Substitutions in a nanobody against a DUF488 family protein

Target, a DUF488 family protein (or one domain of it) from a Gammaproteobacteria bacterium: MPIRCTKHVYAPPEADDGCRIIVMRRYPRGVAKWRAHGFLPELAPTLPLVHWYHEQKNAIEAQWHNADPERFGTEIARFWRVYSRRYLSEMRRQRPLIEWLSALERDFGLTLTLLCACHDHRLCHRSLLADLIAESPARRPRR

Starting nanobody, numbered sequentially rather than by an antibody scheme: EVQLVESGGGVVQPGGSLRLSCVASRIGYSFIDMAWYRQTPGNQRDWLATIDSDGSTDYADSVKGRFTVSRDNAKNTVYLQMNSLRPEDTALYYCRDDFWDYWGQGTLVTVSS

In silico complex, binder last:
């Protein structure tokens, strides 16, 4: 019942993807328009947050990934908590759009697949967005 | 469906303490800021405290130093420890989901001799 899948935007479409929605700031290069049913850049992090994400994650990887795997895990967890809070703060303005997506799932039985270019879905806004859609009040009937 | 259920209210003498609990049934609770409010008859709900997903807290001046908010993400629960209670703390206390604006039913705290 909850939400759907999250996939890398370049992963091949599958029959059970349902409604495929790109949630990136810019439309991805090399992705034909027919490969997605929607493009919702409003649900992607803002450019400053994207910049911060990459800067921090790259620094943590360079410093700890090979040298100290335990510390790498600790630093990534802390990084992810900070990012998650900031992304959710940005999404407060997007609550109506998130409610609309949740209503599509509820009212039409649609599967939604959220697409972006992050390699690890657990360190990606698409996983946070999937949770927001699943918990949206719009699971109640609309007028 | 998201539900918030407050508990722990009651009658206490001035200077006393109470601990309120709010249990949330939801996915992703550990990512969401949670907040406590209170309401007296005829007035708006007043913000008291917020606790974010990493445990950082912020308090209204009226309760700073006397109230402490905490969370236990394994139990999907947020707490409000209230110390040095005063008669003006008498109110209906609510927890709130700071993203989706879900509210609990409230728990009544009465501070009186």

The site was a helical face of the target, running from Trp80 to Glu99 and from Leu128 to Glu135, plus the loop that follows. Its nonpolar Leu88, Met91 and Leu132 lay among arginines and acidic residues. Every structure and outcome here came from prediction, and no binding was measured. Each trial started from the incumbent, the best design up to that point.

The first trial, F31W+D98Q+W100T, gave a poorer predicted binder with no reliable pose. Originally, Phe31 in CDR1 rested on target Ser84 and Leu128, while in CDR3 the Asp98 backbone hydrogen-bonded to target Arg92 and Trp100 spread from target Arg95 to Pro137. Threonine could hardly cover that surface, though no substitution was tested separately here.

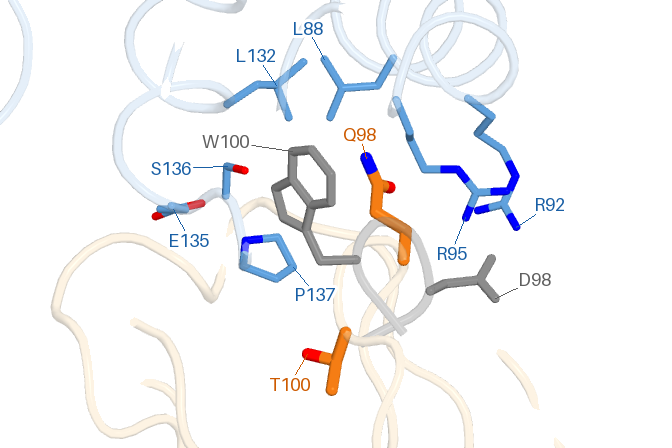
W100T and D98Q, laid onto the earlier pose near target Arg92, Arg95 and Pro137, with old side chains gray, new ones orange and target residues blue. Here and below, any dashes link polar atoms that lie close in one sampled model; only those that persist from model to model count as bonds in the text.

G28L was expected to enhance affinity and became the incumbent. Gly28 in CDR1 had only grazed target Asp131 and Glu135. Leucine packed against both, reached Leu88 and Leu132, and made a backbone hydrogen bond to Glu135. The pose shifted, costing binder Asp52 its salt bridge to target Arg85, but covering the nonpolar patch probably outweighed that.

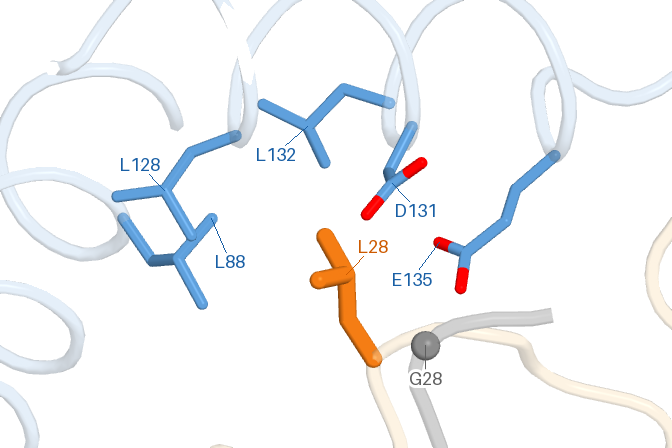
G28L with target Leu88, Asp131, Leu132 and Glu135.

D52N was predicted to be harmless, with no gain, and was not kept. Asp52 in CDR2 no longer had a steady partner, and asparagine merely brushed target Arg85. Binder Asp54 lost a salt bridge to target Arg81 at no evident cost.

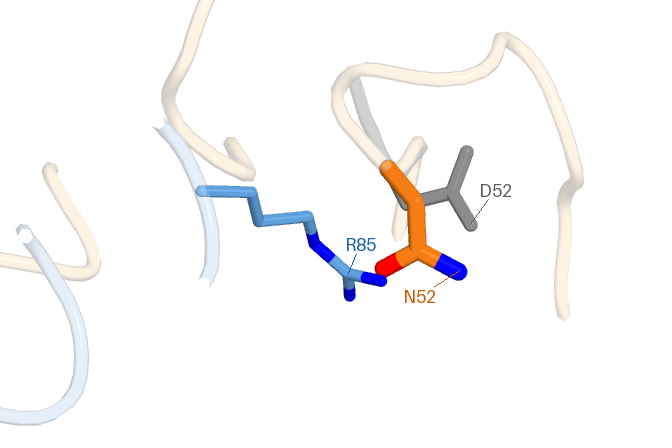
D52N beside target Arg85.

With R26M+F31W+W100R, predicted affinity fell sharply. No dependable pose emerged. Methionine could not replace the salt bridge from CDR1 Arg26 to target Glu135, and arginine at 100 would bring positive charge close to target Arg95. The larger ring at 31 may also have fitted badly.

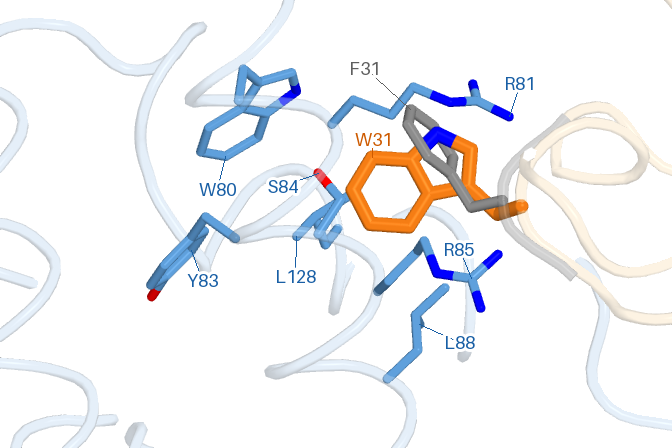
F31W, laid onto the earlier pose, with target Arg81, Ser84 and Leu88.

F31D+D33Q+W100L was expected to be a much weaker binder, and its placement was uncertain. It removed the aromatic rings that lay on target Leu88 and Pro137, along with the charge that paired CDR1 Asp33 with target Arg85. Any of these losses could have contributed.

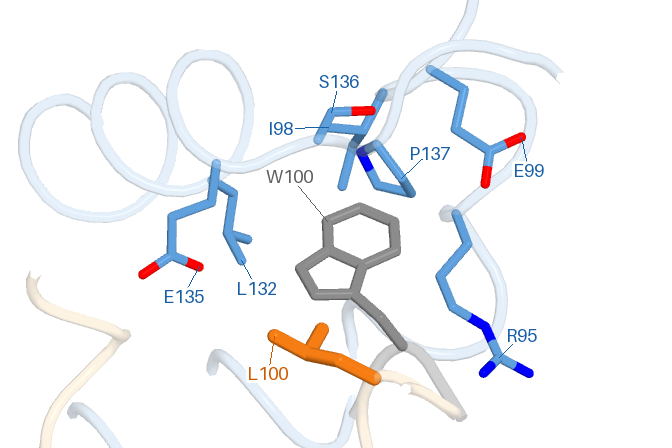
W100L, laid onto the earlier pose, with target Arg95, Leu132 and Pro137.

L28T+F31I+D98E was predicted to be harmful. Thr28 added a hydrogen bond to target Glu135 but let go of Leu88 and Leu132. Ile31 touched target Leu88 and Leu128, giving up Arg81 and Ser84, and Glu98 kept the backbone bond to target Arg92 without the salt bridge. Binder Ser53 also lost its hydrogen bonds, and new salt bridges elsewhere apparently did not compensate.

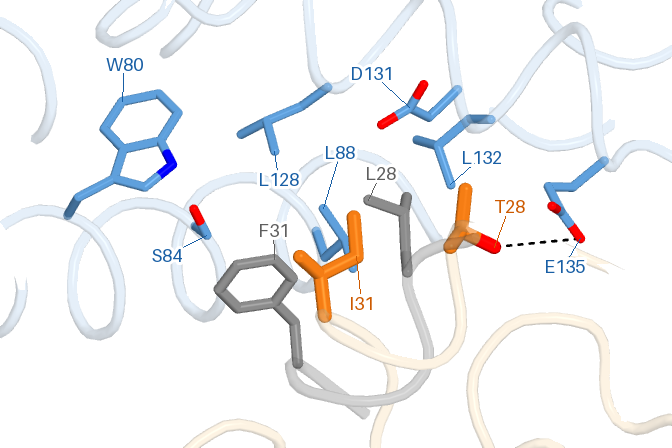
L28T and F31I with target Ser84, Leu88, Leu128 and Glu135.

Predicted affinity held about level with F31Y+D52T+D101E, so the incumbent stayed. Tyr31 reproduced the packing of phenylalanine on target Arg81, Ser84 and Leu88, and Thr52 hardly reached Arg85. In CDR3, the longer Glu101 formed a salt bridge with target Arg95, yet the set showed no net benefit.

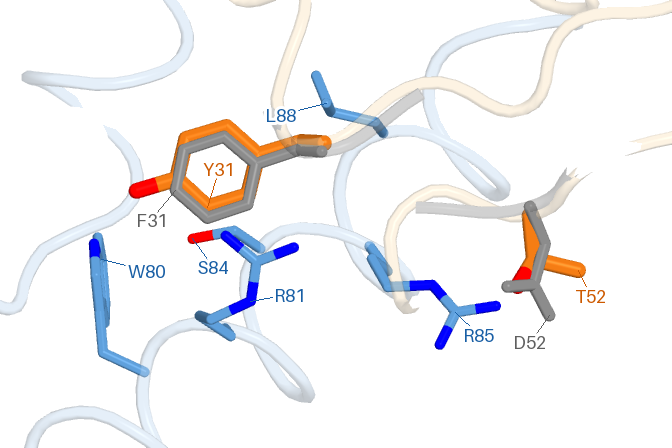
F31Y and D52T with target Arg81, Ser84, Arg85 and Leu88.

S30E+F31Y+F99W produced a better predicted binder and was carried forward. Glu30 in CDR1 added a salt bridge to target Arg81, and Tyr31 extended onto Arg85. Trp99 in CDR3 kept the contacts of phenylalanine with target Leu88, Met91, Arg92, Arg95 and Leu132, and added a hydrogen bond to the Leu88 backbone. An indole NH can donate such a bond, whereas a phenyl ring cannot. Both new polar interactions were plausible contributors, but neither was isolated.

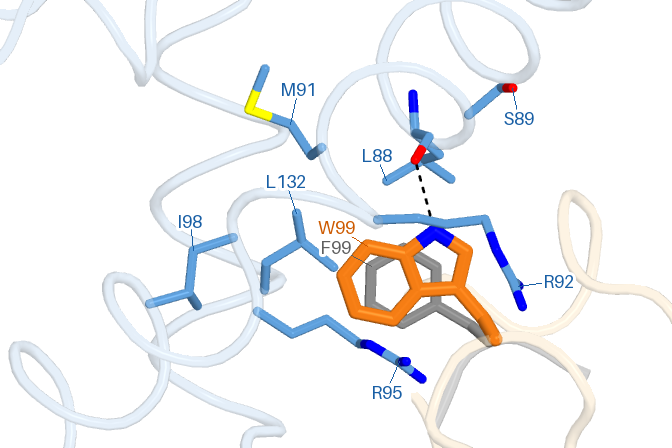
F99W with target Leu88, Met91, Arg92, Arg95 and Leu132.

D52Y+S53T+Y102N was expected to reduce affinity greatly. Tyr52 found no steady partner. Thr53 in CDR2 still held target Arg85 but lost the backbone bond to Arg81, from which binder Glu30 also detached. In CDR3, Asn102 only skimmed target Pro137, where tyrosine had packed. Both ends of the interface seemed to have loosened.

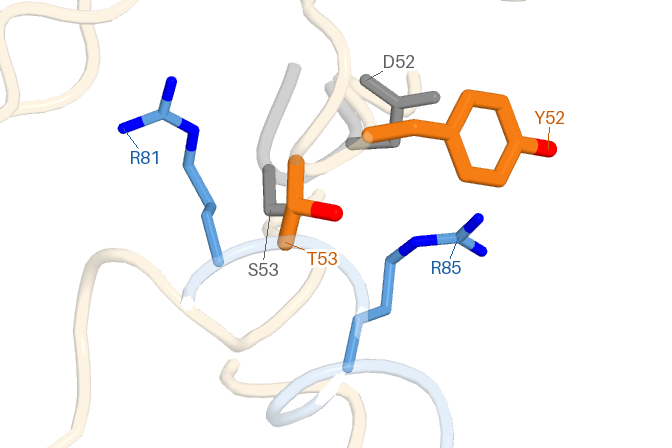
S53T and D52Y with target Arg81 and Arg85.

L28R+W99F+D101E was a far poorer predicted binder, for which no convincing pose was found. Arginine put a charge where Leu28 had met target Leu88 and Leu132, and Phe99 could not hydrogen-bond to the Leu88 backbone. Since Phe99 and Glu101 had both appeared in well-defined complexes, Arg28 was the likeliest cause, though unproven.

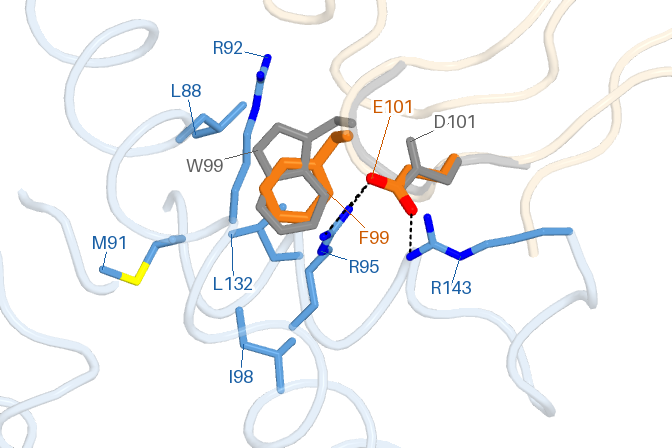
W99F and D101E with target Leu88, Arg92 and Arg95.

Predicted affinity also fell steeply with Y31R+W99F+W100F, leaving the pose unresolved. Tyr31 had lain against target Arg81 and Arg85, which might repel another arginine. The phenylalanines were smaller than the tryptophans and could not supply their side-chain hydrogen bonds to the target's Leu88 backbone and Glu135.

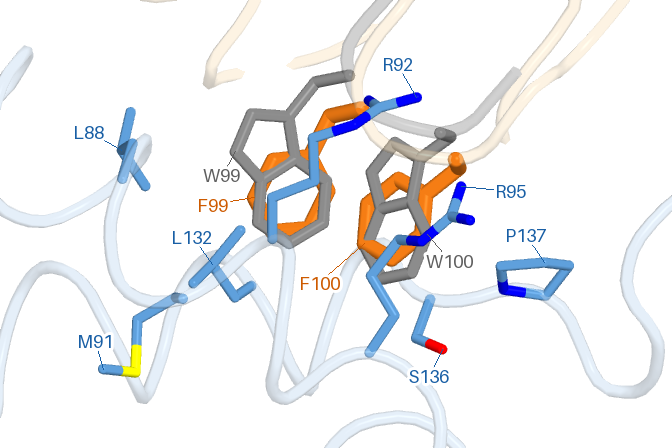
W100F and W99F with target Leu88, Arg95, Leu132 and Pro137.

L28T alone was expected to leave affinity about unchanged and was set aside. Threonine lost target Leu132 but kept Leu88, Asp131 and the backbone bond to Glu135, and added a second kind of link, a side-chain hydrogen bond to Glu135. Binder Tyr31 slipped off target Arg85 and Leu88. The polar gain may have balanced the lost packing.

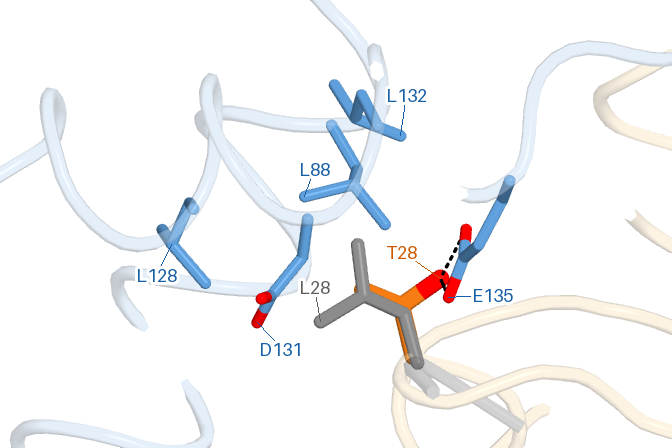
L28T with target Leu88, Asp131, Leu132 and Glu135.

Y31W was expected to be a weaker binder. Tryptophan retained target Ser84 and Leu88 but lost Arg81 and Arg85, so the larger ring made less contact. This single substitution suggested that a six-membered ring fitted this stretch of helix better.

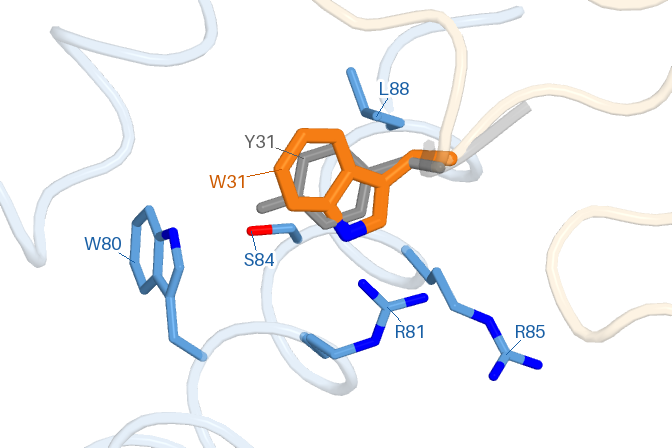
Y31W with target Arg81, Ser84, Arg85 and Leu88.

L28T+Y29F+D101E was predicted to be helpful and became the incumbent. Thr28 packed on target Leu88 and hydrogen-bonded to Glu135. Glu101 bridged target Arg92 and Arg95, where aspartate had made only glancing contact. Position 29 in CDR1 had no steady target contact before or after, so any effect was presumably indirect. L28T alone and an earlier set containing D101E had both been neutral, leaving the source of the gain unsettled.

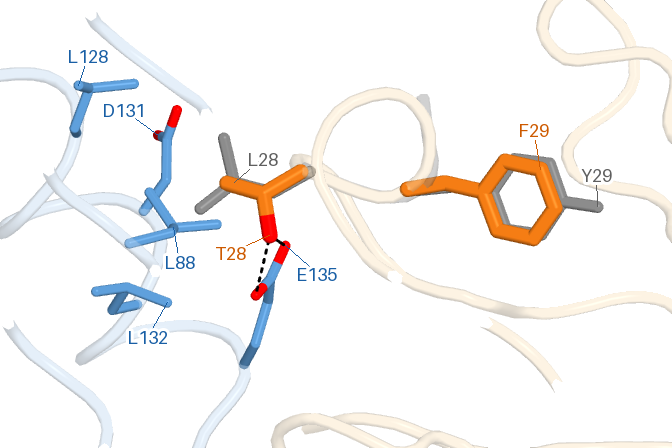
L28T and Y29F with target Leu88, Leu132 and Glu135.

T28R+E30Q+W100Y was predicted to be very harmful, and no trustworthy pose resulted. Gln30 lacked the charge that had paired with target Arg81, Arg28 replaced a compact residue bonded to target Glu135, and Tyr100 offered a smaller ring to the target's Arg95 and Pro137. Their separate costs were unknown.

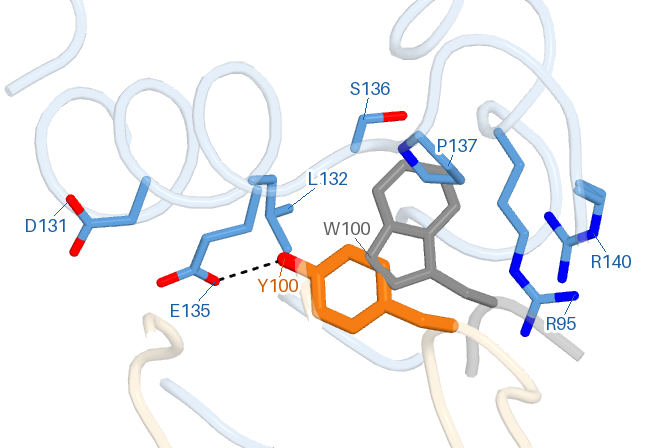
W100Y with target Arg95, Glu135, Pro137 and Arg140.

Y31R+D98E+W99Y was expected to be a far weaker binder and likewise had no settled pose. Arginine at 31 would again face target Arg81 and Arg85. Tyr99 probably could not reproduce the way tryptophan both covered the target's Met91 region and bonded to Leu88. Asp98 had bonded through its backbone, so the effect of lengthening it was unclear.

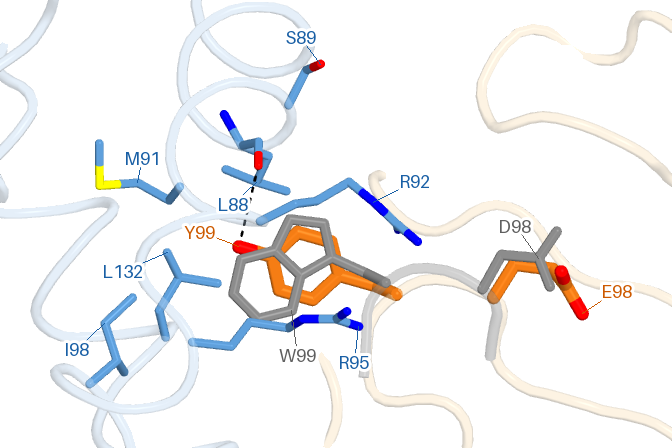
W99Y and D98E with target Leu88, Met91, Arg92 and Arg95.

With I27L+Y31G+D98Y, predicted affinity dropped a long way. Leu27 in CDR1 preserved the contacts of isoleucine with target Asp131 and Glu135. Gly31, however, gave up the packing on target Arg81, Ser84, Arg85 and Leu128, and Tyr98 lost the backbone bond to target Arg92. Binder Glu30 also lost its salt bridge. The contacts pointed to positions 31 and 98 more than 27.

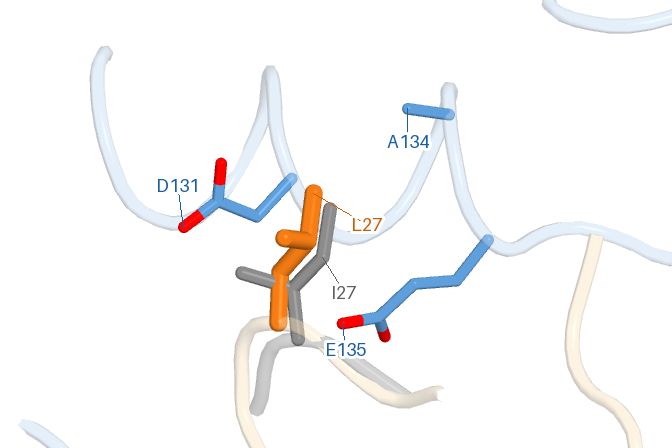
I27L with target Asp131, Ala134 and Glu135.

W100F was expected to reduce affinity. Phenylalanine kept the packing on target Arg95, Glu135, Ser136 and Pro137 and the backbone bond to Arg140, but no longer reached target Glu99. The full breadth of the indole therefore appeared to matter.

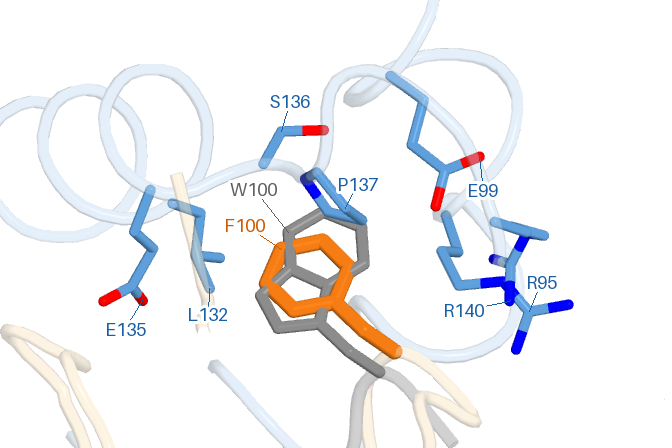
W100F with target Arg95, Glu99, Glu135 and Pro137.

The best design came from trial 14 and differed from the start by G28T+Y29F+S30E+F31Y+F99W+D101E. It was a far better predicted binder than the starting nanobody, although its modelled interface was only moderately confident.

Final sequence: EVQLVESGGGVVQPGGSLRLSCVASRITFEYIDMAWYRQTPGNQRDWLATIDSDGSTDYADSVKGRFTVSRDNAKNTVYLQMNSLRPEDTALYYCRDDWWEYWGQGTLVTVSS

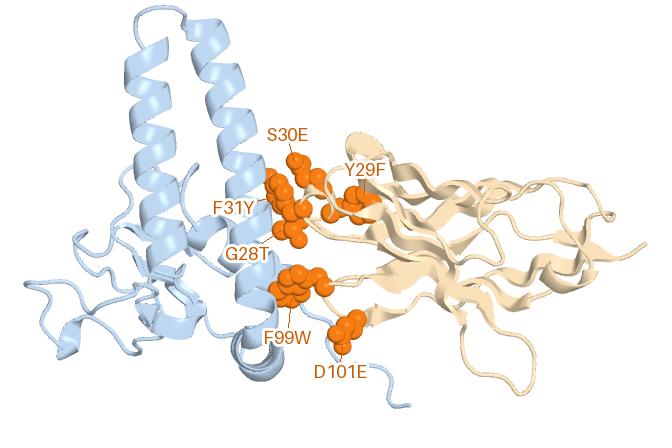
The final complex, target pale blue and binder pale orange, with side chains that differ from the start as orange spheres.

The predictions favored an aromatic core in CDR3, with Trp99 against target Leu88, Met91 and Leu132, and Trp100 spanning target Arg95 to Pro137. Every replacement of Trp100 fared worse, though only phenylalanine was tried alone. In CDR1 they favored leucine or threonine over glycine at 28, near target Leu88 and Glu135, and tyrosine or phenylalanine at 31. Around this core, the best design paired Glu30 with target Arg81, Glu101 with target Arg92 and Arg95, and Arg26 with target Glu135, while Ser53 held target Arg85 and Tyr102 covered target Pro137. These supporting roles rested on contacts and combined substitutions. Position 52 tolerated asparagine or threonine without gain. The predictions argued against tryptophan at 31 and a smaller residue at 100 and, less directly, against glycine at 31 or arginine at 28, 31 or 100.